Q: The target is a bacterial alpha-ribazole phosphatase, or possibly one domain of it, and the binder is an 88-residue minibinder.

Target: MVNVAPTRLLLVRHGETLANREFRYIGTRDDTLSERGVMQAQRLAQTLAPLSIGAVYSSPLRRASQTAQAIAAQQQLTVQHLDGLREGNFGNWEGLSRAEVLARSAEDARQLQAWEQDPTQAPPDGESFMHVQQRVVAEIVRLVQKHPGQTLVLVSHVGPIKVLLCYALQSPLTTLFRIFLDPATISVIDWKKEPLVRLVNSHAHPGWEEARWLQIGTL

Starting binder: MSERKKLIVQIVLKGLELAIQDFENFWNLEITLEHSKEEVAWFMSQNGFTEEEVELAVSLLEALIKEKAANPKMTEEEEREFLRKRIS

Backbone model:
Amino acid sequence: MVNVAPTRLLLVRHGETLANREFRYIGTRDDTLSERGVMQAQRLAQTLAPLSIGAVYSSPLRRASQTAQAIAAQQQLTVQHLDGLREGNFGNWEGLSRAEVLARSAEDARQLQAWEQDPTQAPPDGESFMHVQQRVVAEIVRLVQKHPGQTLVLVSHVGPIKVLLCYALQSPLTTLFRIFLDPATISVIDWKKEPLVRLVNSHAHPGWEEARWLQIGTL
Amino acid sequence: MSERKKLIVQIVLKGLELAIQDFENFWNLEITLEHSKEEVAWFMSQNGFTEEEVELAVSLLEALIKEKAANPKMTEEEEREFLRKRIS
Repeated sequence: MVNVAPTRLLLVRHGETLANREFRYIGTRDDTLSERGVMQAQRLAQTLAPLSIGAVYSSPLRRASQTAQAIAAQQQLTVQHLDGLREGNFGNWEGLSRAEVLARSAEDARQLQAWEQDPTQAPPDGESFMHVQQRVVAEIVRLVQKHPGQTLVLVSHVGPIKVLLCYALQSPLTTLFRIFLDPATISVIDWKKEPLVRLVNSHAHPGWEEARWLQIGTL
Repeated sequence: MSERKKLIVQIVLKGLELAIQDFENFWNLEITLEHSKEEVAWFMSQNGFTEEEVELAVSLLEALIKEKAANPKMTEEEEREFLRKRIS
């Protein structure tokens, strides 16, 4: 049977988490959704409910899994966890602020400055964005073979989704710094020989939030 | 302090909150800082603030983000006090 339809990937950034008030590198820490993040996940589920979804995959990190569970429930599917969809691993810098990394050693300071400018560099004992791209693309190739012509939901994180978009666009990896992904947004790639990006950072679900902008008099 | 200055402080504090959230998009403080300054400037320009008021808010936001990044355990009360000392 010849399948002429591409596999459609609905790439979902997980809902909002309870933010700490610190500029820290958070990759492997297993945060859960905030109350607003739970509401975002429910609205995503409602938005996607009319679609025929072949499968729901998720990073195993709880913020992604909770978002995926809401979507999968509306589809009468189970969430399948994939390690390849995890956020990037910051290694020795996990949980540290930029100032704390700089203070670790002169070598860490040099490595941080290099890493900030070059996505092929890695935090010590961590992953480069290039490595994140390699593992995410490998996961997608495997999934497309399993699900030819289907629509898949993949719940993941900023790093994996951005580097996958860079891959699909054949752009330099530094393009990840030119893409913004809000929590609970949908990006769409039709996966074929030359992948086609359909949407980036779409807020087309019910309850689009304007609250990002400061509400004068309500603070 | 004047009501206008209190409003500017509220805007800058919201700007910091959003900058911390947006750090996850770039993992790069310099990029995040520039984005946050632009966003606050855009918001204030859309809401009838003068160029001088926008410049003040952006300057305060830059100083606050840098201070918070250097001292990540600053409390919200310390953030407010940082701004009060500099706006007066």

What is the site like?

A: The target offers a loop from Asn20 to Tyr25, a hydrophobic pocket around Phe90, Trp115 and Phe129, and an aromatic patch at Phe177 and Phe180. All structures and binding effects here are computed predictions, not experimental findings.

Q: The first trial is p.Asn25Gln/p.Ser36Arg/p.Glu39Lys. How does it fare?

A: Predicted affinity rises, making this the incumbent, the best design so far and the base for further replacements. In helix 1, Gln25 keeps asparagine's contacts and adds packing against target Val158 and Lys162 and another hydrogen bond to Lys162, plausibly through its longer reach. Binder Arg36 and Lys39 find no lasting partner here, and Glu39's salt bridge to target Arg212 goes. No replacement can be credited alone.

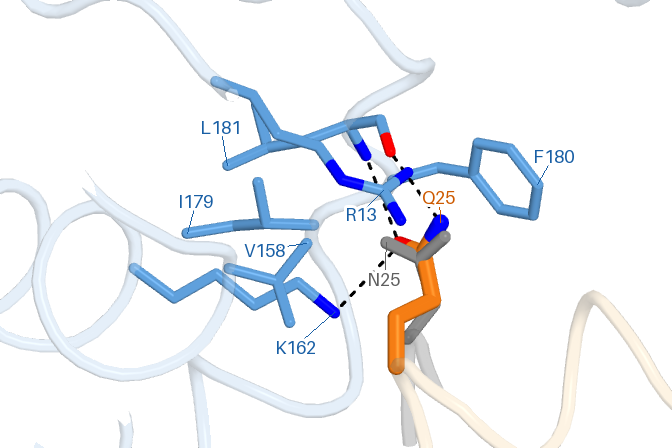
Replacement p.Asn25Gln, with the old side chain gray, the new one orange, and target residues including Val158, Lys162 and Leu181 blue. Only one of the repeated predictions is pictured each time, with dashes for its possible hydrogen bonds; a bond that most other predictions lack is treated as absent in the text.

Q: What about p.Phe23Ile/p.Phe43Leu?

A: It underperforms badly in silico. The binder's Phe23 lies across target Phe23, Arg24 and Tyr25, whereas isoleucine reaches only the first, suggesting that this loop suits a broad ring. Leu43, in helix 2, gains contact with target Trp213.

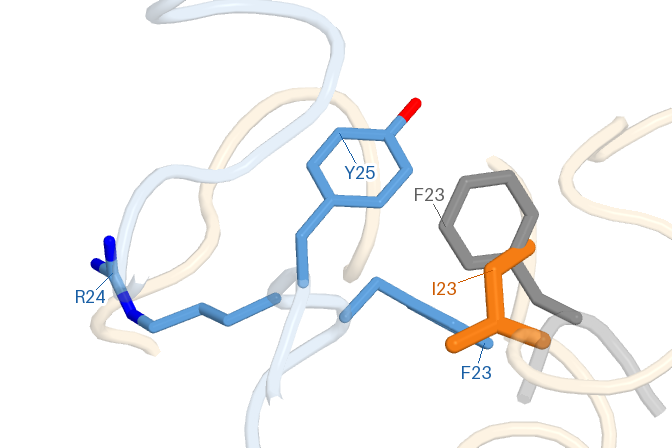
Replacement p.Phe23Ile beside target Phe23, Arg24 and Tyr25.

Q: And p.Ile31Val/p.Phe43Tyr/p.Lys68Glu?

A: Predicted affinity falls sharply. The shorter Val31 loses target Phe177, Tyr43 has no stable partner, and the binder shifts. In helix 3, Glu68 forms a salt bridge with target Arg21 but gives up lysine's hydrogen bond to that residue's backbone.

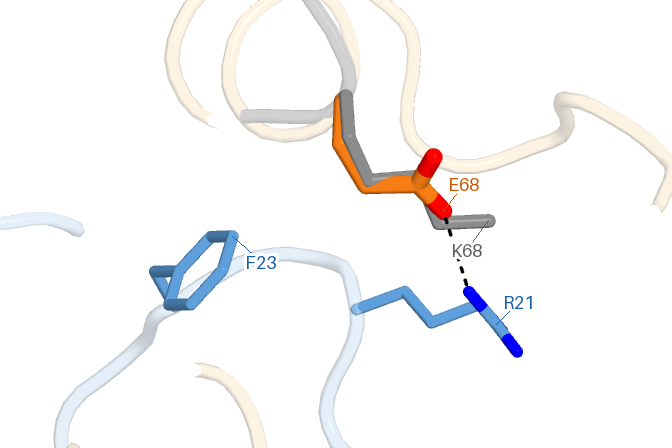
Replacement p.Lys68Glu near target Arg21 and Phe23, with the old binder superimposed on the new pose.

Q: What does p.Pro72Phe/p.Lys73Ile do?

A: This is expected to be a stronger binder and becomes the incumbent. In the loop after helix 3, Phe72 lies against target Ala99, Glu100 and Ala103, where proline met Glu22, Ser97 and Ala99. Ile73 removes a positive charge near target Arg24. Target Glu22 also gains a salt bridge with binder Lys68 and a backbone hydrogen bond with binder Met74. Both packing and reduced repulsion may contribute.

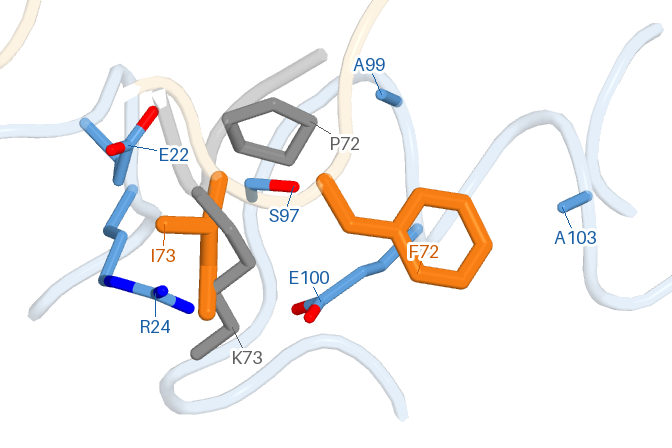
Replacements p.Pro72Phe/p.Lys73Ile with target Glu22, Arg24, Ala99, Glu100 and Ala103.

Q: How does p.Trp27Tyr/p.Phe72Pro compare with that incumbent?

A: Predicted affinity falls steeply. Trp27, in the loop after helix 1, fills the target's hydrophobic pocket. Tyrosine keeps the aromatic partners and hydrogen-bonds to target Glu87, but loses Val158, Gly159 and Leu176. Pro72 trades phenylalanine's contacts for target Ser97, and the new bonds to target Glu22 disappear.

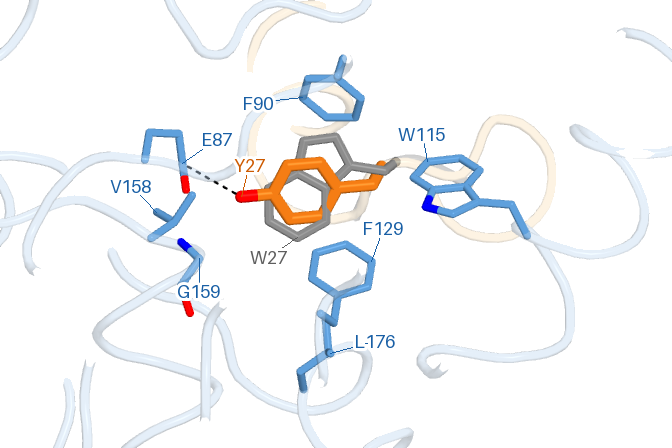
Replacement p.Trp27Tyr among target Glu87, Phe90, Trp115 and Phe129.

Q: What happens with p.Ile11Val/p.Glu79Ile?

A: A much weaker binder is expected. Shortening Ile11 in helix 1 removes its contact with target Leu219, while the uncharged Ile79 in helix 4 cannot keep the salt bridge to target Arg21.

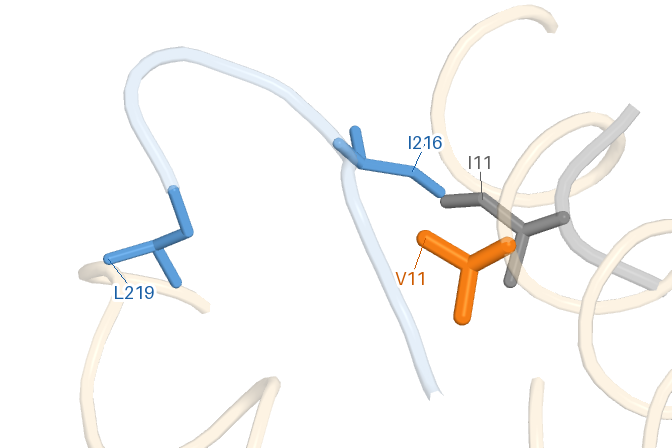
Replacement p.Ile11Val near target Ile216 and Leu219.

Q: And the trial of p.Asp22Arg/p.Leu29Lys/p.Arg36Tyr?

A: It underperforms severely in silico. Its placement is too uncertain to give new contacts. In the incumbent, Asp22 pairs with target Arg212 and Leu29 rests against target Phe23 and Arg98, so the new positive charges may be repelled by those arginines.

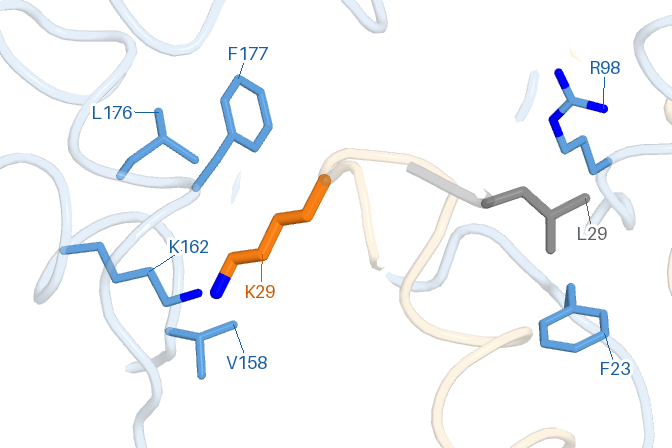
Replacement p.Leu29Lys near target Phe23 and Arg98, with the variant superimposed on the incumbent's pose.

Q: What comes of p.Phe26Tyr/p.Asn28Ser/p.Glu79Thr?

A: Predicted affinity falls a long way. Tyr26 keeps phenylalanine's contacts with target Phe177 and Phe180. The shorter Ser28, however, loses the hydrogen bond to the backbone of target Glu116, and Thr79 loses the salt bridge to target Arg21.

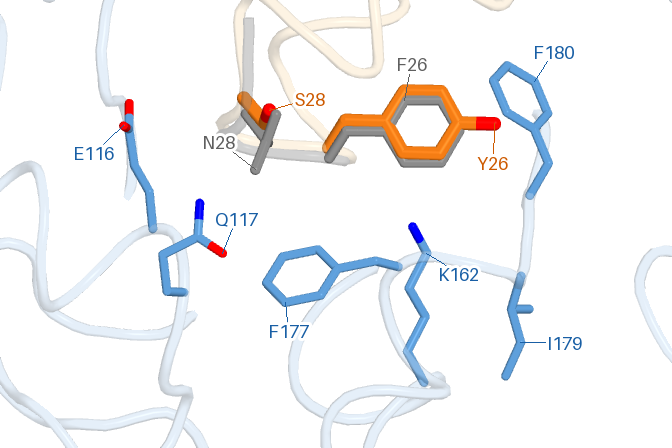
Replacements p.Phe26Tyr/p.Asn28Ser with target Glu116, Phe177 and Phe180.

Q: How about p.Gly15Gln/p.Arg36Tyr?

A: It is expected to be a far weaker binder. No reliable binding arrangement emerges, and the old contacts do not explain why: binder Gly15 has no regular partner, and Arg36 sits near a like charge, target Arg212.

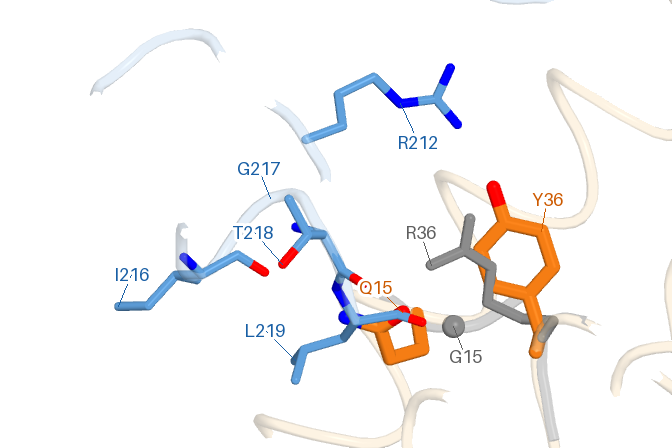
Replacements p.Gly15Gln/p.Arg36Tyr near target Arg212, Ile216 and Leu219, overlaid on the incumbent's pose.

Q: And p.Leu29Met/p.Ile73Ala/p.Glu76Asp?

A: This underperforms in silico. Met29 keeps leucine's partners, target Phe23 and Arg98, Ala73 stays peripheral, and Asp76 gains a salt bridge to target Arg21. The cost may lie at target Glu22, which loses its packing with binder Lys68 and its hydrogen bond with binder Met74.

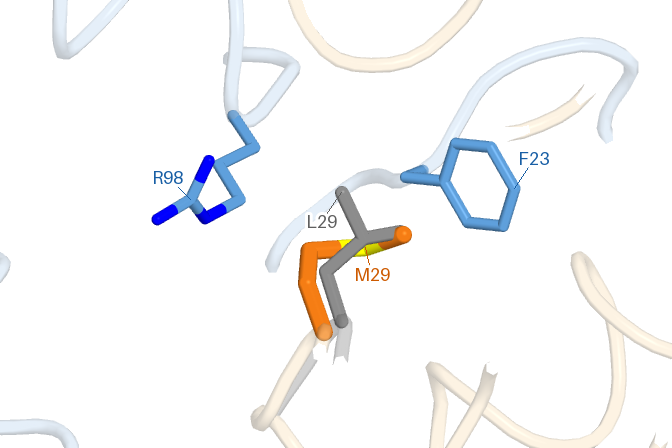
Replacement p.Leu29Met beside target Phe23 and Arg98.

Q: What is the result for p.Leu18Ser/p.Arg36His/p.Glu79Gly?

A: Predicted affinity falls markedly. Binder position 18 only grazes the target before and after, and His36 removes a like-charge pairing with target Arg212. Gly79 gives up the salt bridge to target Arg21 and, being flexible, may also loosen helix 4.

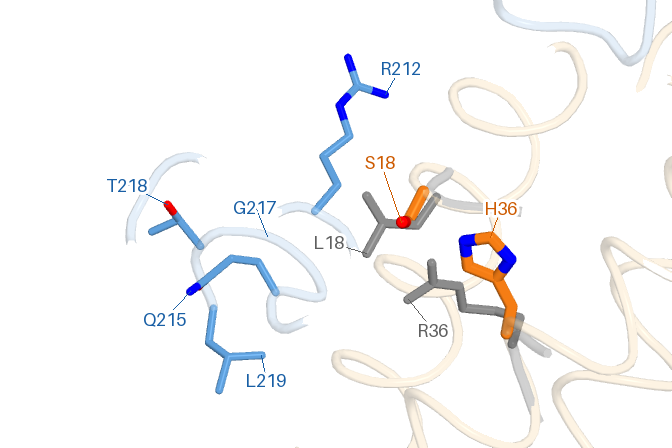
Replacements p.Leu18Ser/p.Arg36His near target Arg212 and Gln215.

Q: How does p.Leu16Ile/p.Trp27Gln do?

A: It underperforms by a wide margin in silico. In helix 1, Ile16 loses leucine's contact with target Phe23. Of tryptophan's partners, Gln27 retains only target Phe90 and Trp115, and it is probably too small and polar for the pocket.

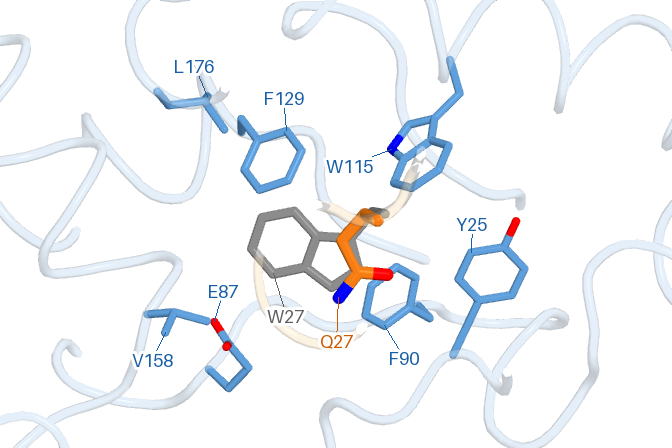
Replacement p.Trp27Gln among target Phe90, Trp115, Phe129 and Leu176.

Q: What about p.Gln25Leu/p.Lys68Asp/p.Ile73Phe?

A: The prediction is a much weaker binder. Leu25 lies against target Phe180 and Leu181 but cannot make glutamine's side-chain hydrogen bonds. Asp68 loses lysine's bonds to target Arg21 and Glu22, although Phe73 now rests on that glutamate.

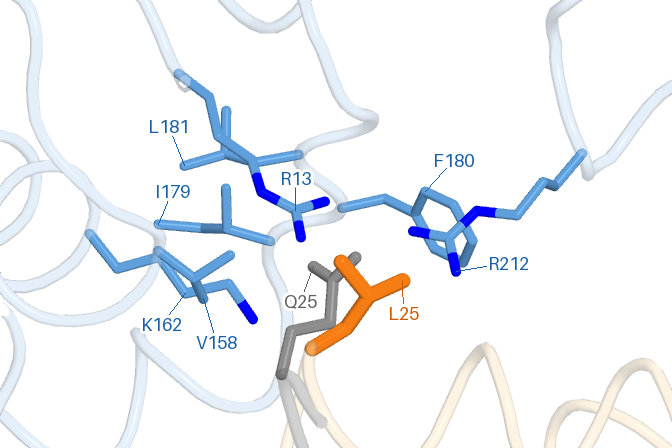
Replacement p.Gln25Leu with target Lys162, Phe180 and Leu181.

Q: And p.Glu24His/p.Trp27Leu/p.Ile65Phe?

A: Predicted affinity falls heavily. His24 hydrogen-bonds to the target backbone at Asn20 and Glu22, where glutamate bonded to Asn20, and Phe65 keeps isoleucine's contact with target Phe23. Leu27 still meets the pocket's rings but misses target Val158, Gly159 and Leu176. The binder shifts, and its Leu16 and Ala19 leave target Phe23.

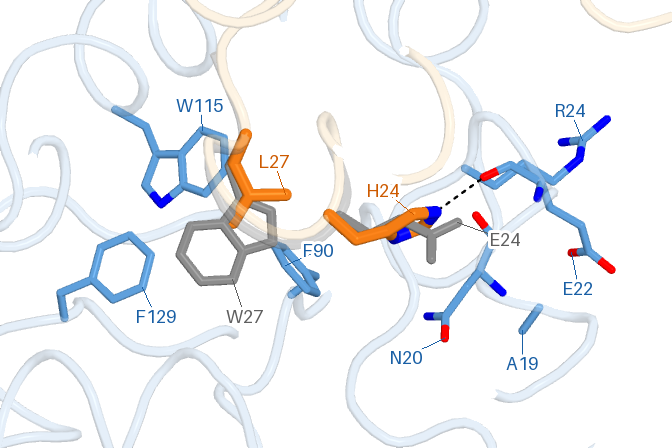
Replacements p.Glu24His/p.Trp27Leu with target Asn20, Glu22, Phe90 and Trp115.

Q: What does the trial of p.Ala69Asp/p.Phe72Pro give?

A: It greatly underperforms in silico, and the binder cannot be placed reliably. Ala69 in the incumbent touches target Phe23, so aspartate might force a charge against that ring. Proline presumably also forfeits Phe72's packing.

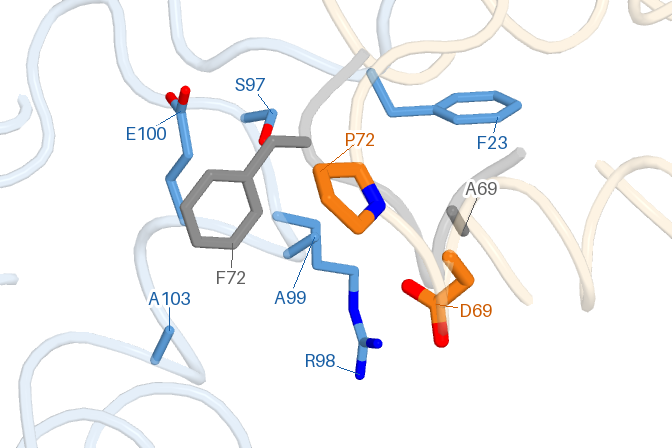
Replacements p.Ala69Asp/p.Phe72Pro near target Phe23, Ala99 and Ala103, overlaid on the incumbent's pose.

Q: How about p.Phe43Tyr/p.Ala70Ser?

A: Predicted affinity is essentially unchanged, so the incumbent stays. Tyr43 settles against target Ile216 and Leu219, where phenylalanine only brushed the latter, and Ser70, like alanine, just grazes target Ala99. The added contact brings no evident gain.

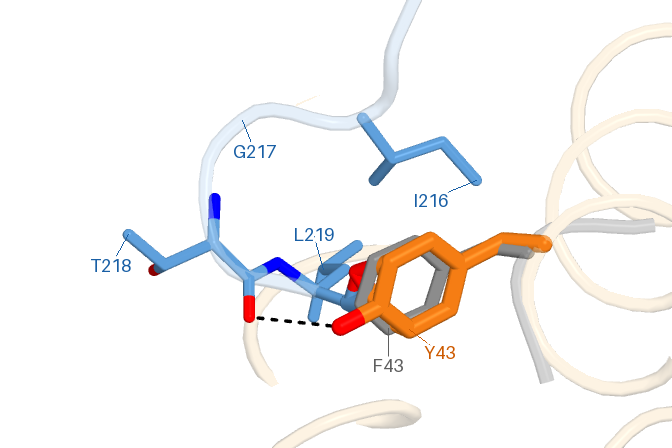
Replacement p.Phe43Tyr beside target Ile216 and Leu219.

Q: And p.Ile11Met/p.Ile20Leu/p.Leu29Tyr?

A: A far weaker binder is expected, with no dependable placement. In the incumbent, Ile11 meets target Leu219, Ile20 fits along target Asn20 to Phe23, and Leu29 touches target Phe23 and Arg98. Altered branching or added bulk may spoil these fits.

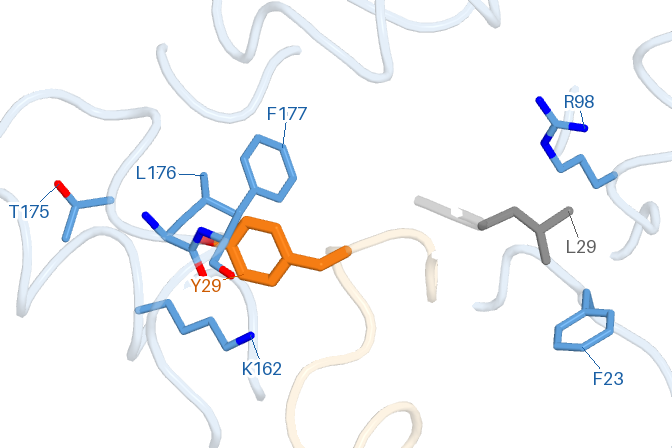
Replacement p.Leu29Tyr near target Phe23 and Arg98, overlaid on the incumbent's pose.

Q: Which design is best overall?

A: The one carrying p.Asn25Gln/p.Ser36Arg/p.Glu39Lys/p.Pro72Phe/p.Lys73Ile, which outperforms the starting binder in silico. Its interface is confidently predicted, and in this complex binder Lys39 does touch target Trp213 and hydrogen-bonds to its backbone.

Final binder: MSERKKLIVQIVLKGLELAIQDFEQFWNLEITLEHRKEKVAWFMSQNGFTEEEVELAVSLLEALIKEKAANFIMTEEEEREFLRKRIS

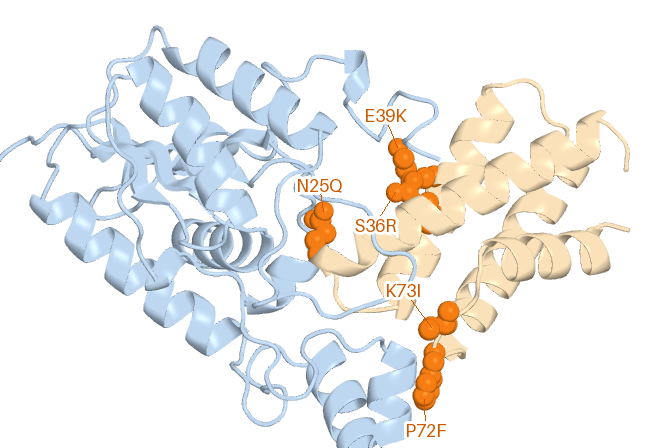
The final complex, with the target pale blue, the binder pale orange and side chains that differ from the start as orange spheres.

Q: What does this target want from a binder?

A: Replacements always come in groups here, so preferences at single positions are inferences. The predictions favor an aromatic core on the binder: Trp27 in the hydrophobic pocket, Phe23 across target Phe23 to Tyr25, and Phe26 on target Phe177 and Phe180, supported by Ile31. The binder's nonpolar Leu16, Ala19, Ile20, Leu29, Ile65 and Ala69 surround target Phe23. The favored loop has Phe72 against the target helix bearing Ala99 and Ala103, followed by an uncharged Ile73.

Among polar contacts, the predictions favor Gln25 bonding to target Lys162 and Leu181, Asn28 to target Glu116, and Lys68 to target Arg21 and Glu22, with the acidic Asp22 and Glu79 facing target Arg212 and Arg21, respectively. They disfavor designs that shrink the binder's side chains at 23, 27 or 72, remove the acid at 79, or put acids at 68 or 69 or positive charges at 22 and 29.